The target is the SmpA / OmlA family protein from Cesiribacter andamanensis.

Target sequence: MSMRLLPILMLLLTGCSAEQDIQAWGRQYRQQQDYQSLKQVVARFPAGADTAYLSRLLGDPINMGFDYHYLVDSTGPDGCPVGAVFHISPEGTIDHWWLDQICE

Starting nanobody, numbered sequentially along its chain: QVQLVESGGGLVQPGGRLRLSCAASGFTGPILTMQWYRQSPGTERELVAAIESSTDSTDYGDSVKGRFTISRDNAKTTVYLEMNSLKPEDTATYYCSASQRNRYYWGRGTQVTVSS

The structures we will discuss, and every verdict on binding, come from computation rather than measurement.

## Variant 1: R103T and Y104V

We begin in the binder's CDR3, with R103->T and Y104->V. R103 rests on target C103. Y104 touches target M64, H69 and I102, hydrogen-bonds to D67 and H69, and pairs backbones with C103.

Predicted binding is much stronger, and this becomes our reference, the design we build on. T103 still touches target C103, while V104 keeps only M64 and the backbone pairing. Elsewhere, binder Q35 gains a hydrogen bond to the M64 backbone, and binder D59 meets target F66 as binder T33 leaves it. Smaller side chains may let the nanobody settle differently, but we cannot credit either mutation alone.

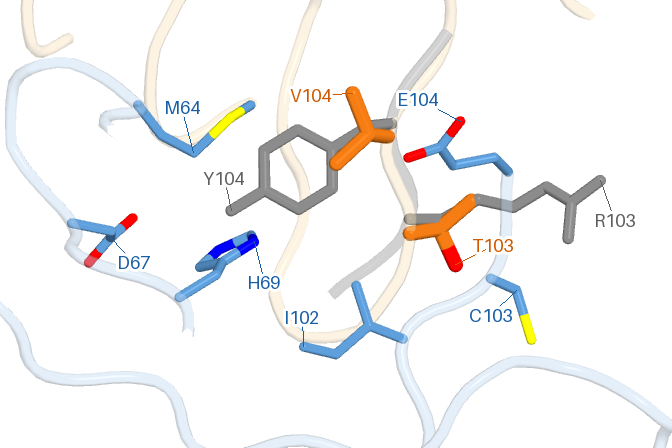
R103->T and Y104->V, old side chains gray and new orange, with target M64, D67, H69 and C103 in blue. Dashes in these pictures mark polar contacts in a single prediction; the text goes by what most predictions agree on, which may be fewer bonds.

## Variant 2: R101V and N102F

Next door, take R101->V and N102->F. R101 lies against target W98, while N102 hydrogen-bonds to target W98 and D100 and pairs backbones with C103.

Computed binding goes down sharply. No reliable pose emerges, so we can only suspect that losing asparagine's polar side chain contributes.

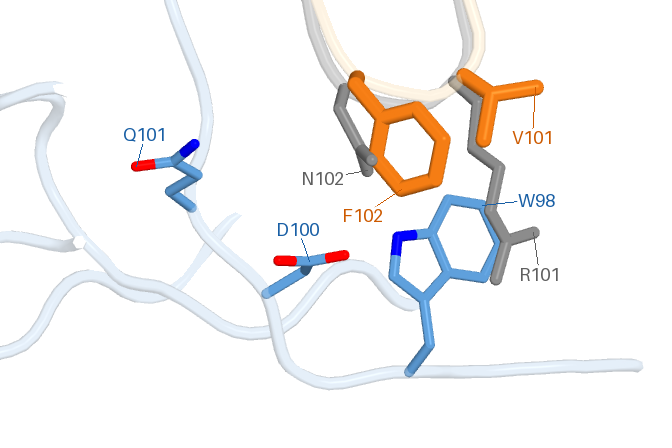
R101->V and N102->F, overlaid on the reference pose, with target W98 and D100.

## Variant 3: T55Y

Now to CDR2, where T55->Y replaces a threonine that just grazes target P90.

The modelled interface deteriorates badly. The tyrosine does pack against P90, so the contacts leave this loss unexplained.

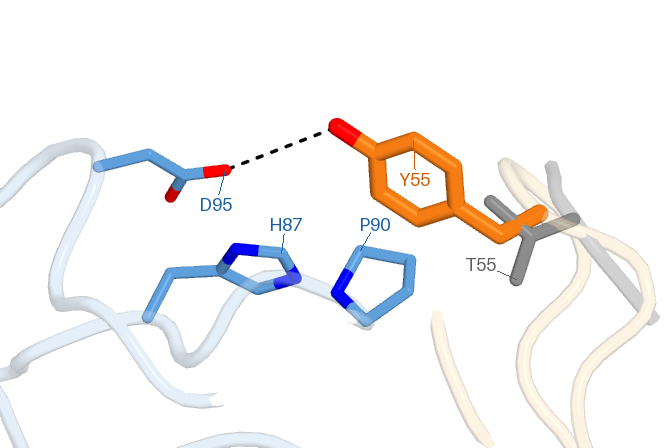
T55->Y with target H87, P90 and D95.

## Variant 4: E52W and D59R

E52->W and D59->R replace two CDR2 acids that touch target F66. E52 also hydrogen-bonds to target H87.

This variant is predicted to bind far more weakly, and it cannot be placed with confidence. Added bulk around F66, or loss of the H87 bond, could be responsible.

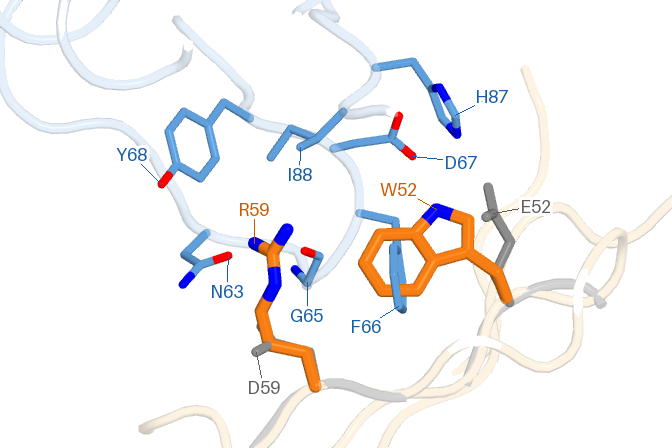
E52->W and D59->R, overlaid on the reference pose, with target F66 and H87.

## Variant 5: A50E

What about A50->E? This small CDR2 residue also sits against target F66.

Predicted binding is much weaker. We have no trustworthy pose, but a longer, charged side chain probably fits poorly so close to the aromatic ring.

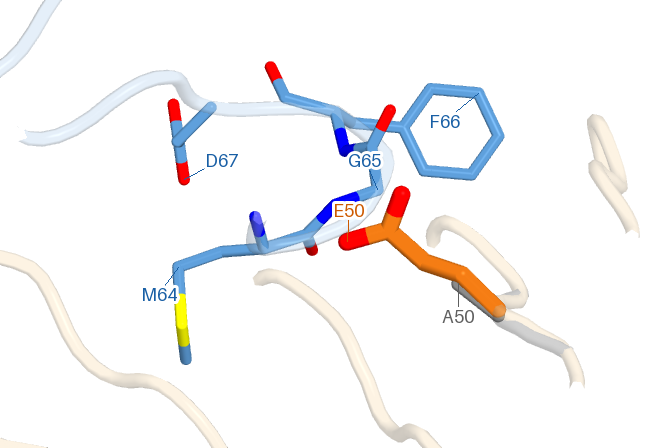
A50->E, overlaid on the reference pose, with target M64, F66 and D67.

## Variant 6: S57L and T58F

Staying in CDR2, we have S57->L and T58->F. S57 contacts target F66, which T58 only brushes.

Computed binding is essentially unchanged, so the reference stands. L57 reaches target P90 as well as F66, while F58 remains peripheral. The extra nonpolar contact brings no evident benefit.

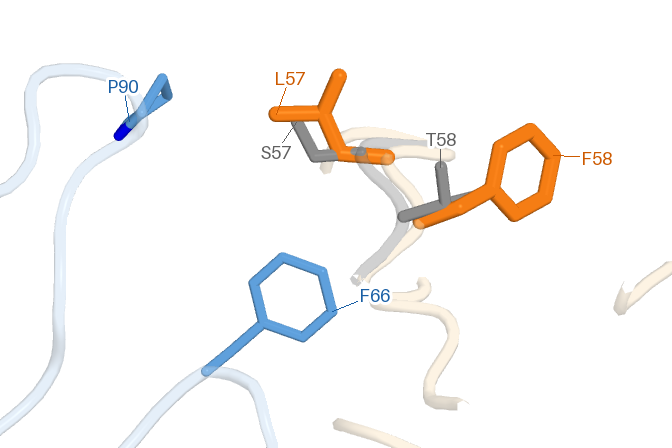
S57->L and T58->F with target F66 and P90.

## Variant 7: S57R

S57->R changes that same serine beside target F66, this time alone.

The modelled interface improves, and we carry R57 forward. Arginine lies along target F66 and P90 and hydrogen-bonds to the backbone of I88 and S89. Its advantage probably comes from combining a long stalk that packs with a tip that donates hydrogen bonds.

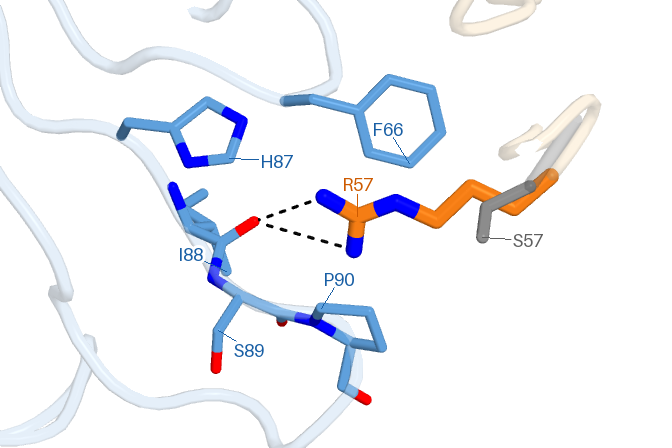
S57->R with target F66, I88, S89 and P90.

## Variant 8: D59M

D59->M swaps the CDR2 aspartate touching target F66 for a flexible, nonpolar residue.

Predicted binding holds about level, and we keep D59. Methionine contacts target G65 and F66, which suggests that this position can manage without its negative charge.

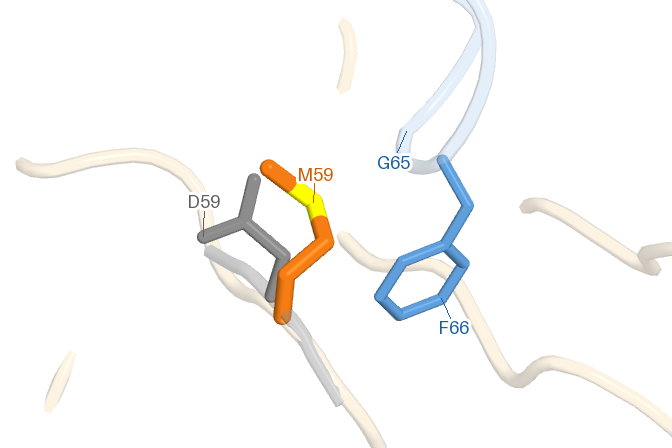
D59->M with target G65 and F66.

## Variant 9: R57K and D59H

Consider R57->K with D59->H. Both old residues touch target F66, and R57 also holds P90 and the I88 and S89 backbone.

Computed binding drops steeply, with no dependable pose. Lysine keeps the charge but may not reproduce arginine's hydrogen bonds. The histidine could also be at fault.

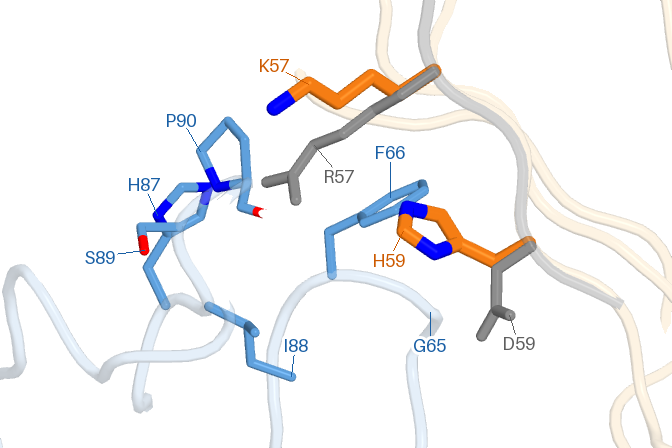
R57->K and D59->H, overlaid on the reference pose, with target F66, I88, S89 and P90.

## Variant 10: E52D

E52->D removes one carbon from the side chain that touches target F66 and bonds to H87.

The nanobody is predicted to bind more weakly. D52 keeps the F66 contact but loses the hydrogen bond. Since the charge is the same, reach is the likely issue.

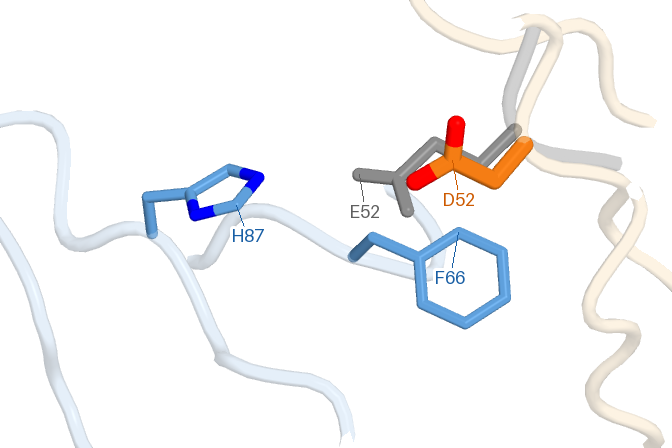
E52->D with target F66 and H87.

## Variant 11: R101W and T103D

Back in CDR3 come R101->W and T103->D. R101 leans on target W98, and in the current reference T103 only skims target C103.

Here predicted binding is far weaker. W101 finds no lasting partner, and D103 stays in marginal contact with C103. Losing the W98 packing is a plausible cause, although the added negative charge may matter too.

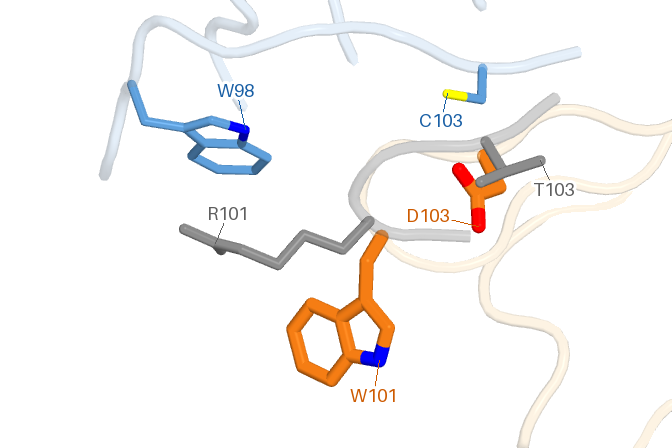
R101->W and T103->D with target W98 and C103.

## Variant 12: V104N

V104->N puts a polar group where valine touches target M64 and pairs backbones with C103.

Computed binding goes down. Asparagine keeps both contacts and adds target E104, so contacts alone do not explain it. Perhaps the methionine prefers a nonpolar neighbour.

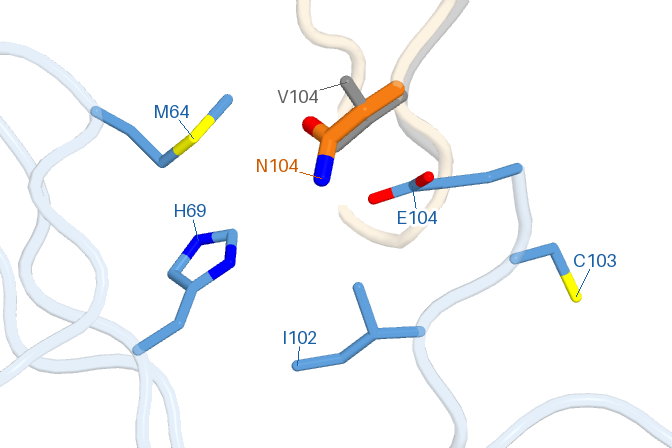
V104->N with target M64, C103 and E104.

## Variant 13: S99D

S99->D alters a CDR3 serine that hardly reaches target M64.

The modelled interface deteriorates. The new aspartate sits close to target D67, and the two negative charges probably repel.

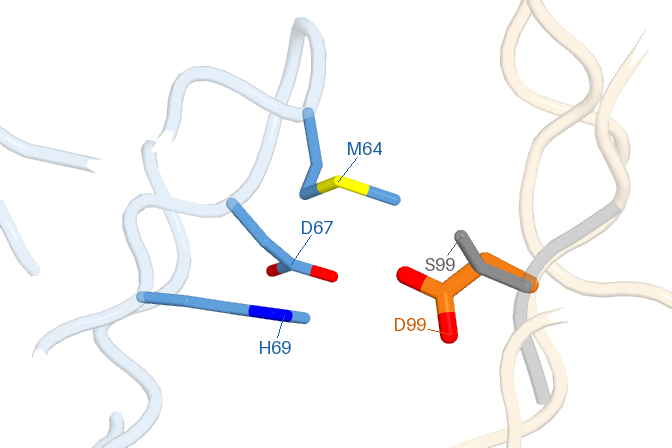
S99->D with target M64, D67 and H69.

## Variant 14: A50K and V104T

A50->K and V104->T involve both loops. A50 touches target F66, while V104 meets target M64 and the C103 backbone.

Predicted binding weakens greatly. K50 keeps F66 and bonds to the M64 backbone. T104 keeps the backbone pairing but trades M64 for packing and a hydrogen bond with target E104. Meanwhile, binder Q35, Y37 and N102 lose their hydrogen bonds to target M64, N63 and W98, respectively. Those losses seem to outweigh the gains, whichever mutation causes them.

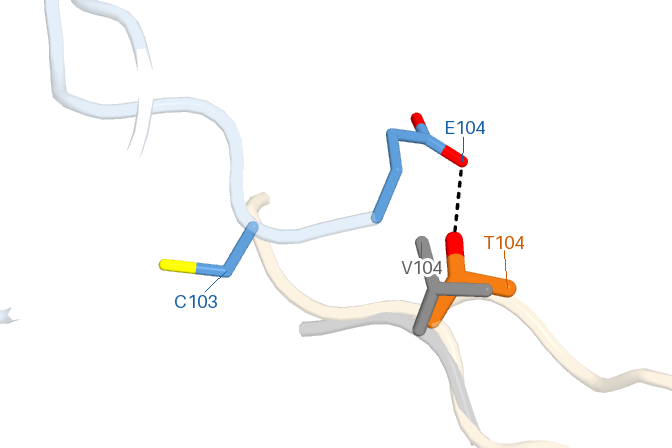
V104->T, with the reference binder overlaid on the new pose, beside target C103 and E104.

## Variant 15: T103H

Now take T103->H alone, where threonine makes only glancing contact with target C103.

This design is predicted to bind more tightly, and it becomes the reference. Histidine packs against target C103 and E104 and hydrogen-bonds to the C103 backbone. Binder N102 gains a bond to the target Q101 backbone but loses its bond to W98, and binder W106 loses its bond to target E104. The closer fit at 103 likely tips the balance.

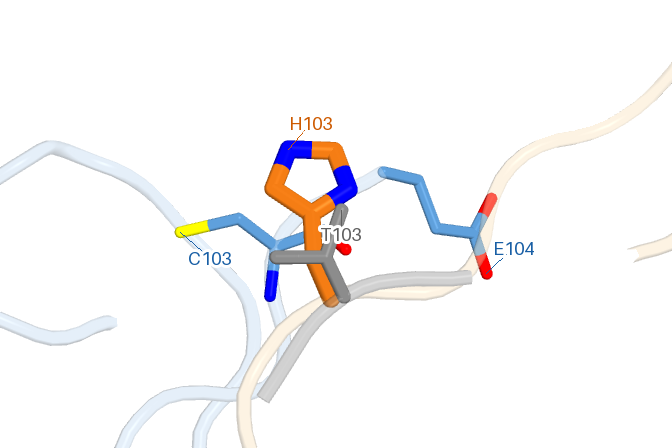
T103->H with target C103 and E104.

## Variant 16: R57S

R57->S restores the starting serine, replacing the arginine that spans target F66, I88, S89 and P90.

Computed binding falls. Only the F66 contact survives, supporting the idea that arginine's reach and hydrogen bonds are what help.

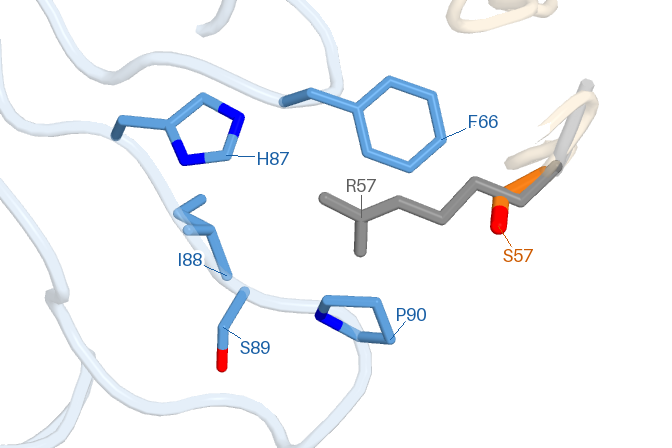
R57->S with target F66, I88, S89 and P90.

## Variant 17: E52V

With E52->V, a short nonpolar residue replaces the glutamate that engages target F66 and H87.

The modelled interface deteriorates severely, and no convincing pose is found. Valine offers neither glutamate's length nor its hydrogen-bonding group, which may explain the result.

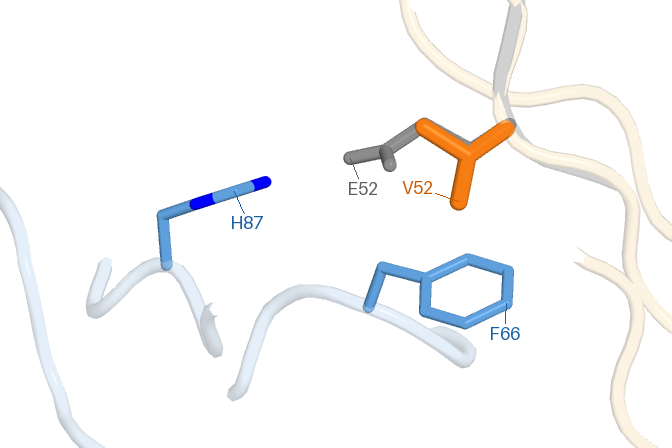
E52->V, overlaid on the reference pose, with target F66 and H87.

## Variant 18: I51M

I51->M changes a CDR2 isoleucine in faint contact with target F66.

Predicted binding stays about the same, and I51 remains. Methionine is just as marginal, so this side chain probably contributes little to the interface.

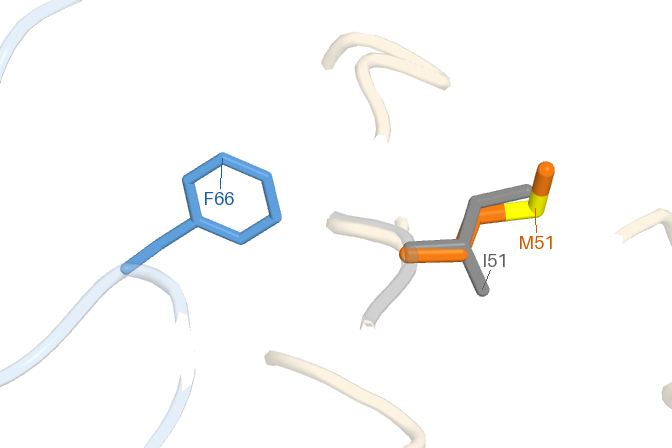
I51->M with target F66.

## What this target wants

The best design overall carries S57->R, R103->H and Y104->V. It is predicted to bind far more tightly than the start, with a confidently modelled interface.

Final sequence: QVQLVESGGGLVQPGGRLRLSCAASGFTGPILTMQWYRQSPGTERELVAAIESSTDRTDYGDSVKGRFTISRDNAKTTVYLEMNSLKPEDTATYYCSASQRNHVYWGRGTQVTVSS

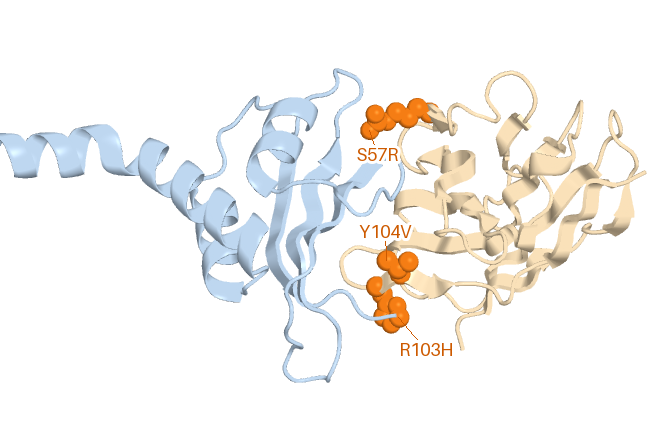
The final complex, target pale blue and binder pale orange, with side chains that differ from the start as orange spheres.

So what do the predictions favor? First, a CDR2 that surrounds target F66: a small alanine at 50, a glutamate at 52 long enough to reach target H87, and an arginine at 57 that bonds to the target's I88 and S89 backbone. Binder position 59 accepts aspartate or methionine.

Second, they favor a CDR3 that pairs backbones with target C103 through binder positions 102 and 104. Keep R101 against target W98 and polar N102 against target D100, with histidine at 103 and a compact, nonpolar valine at 104 beside target M64. Binder Q35 and Y37 add hydrogen bonds to the target backbone at M64 and N63.

The predictions argue against long charged residues at binder position 50, shorter ones at 52, tyrosine at 55, an acid at 99 and a polar replacement for V104. They also caution us against simply adding contacts, since several variants touch more of the target with no gain in predicted binding.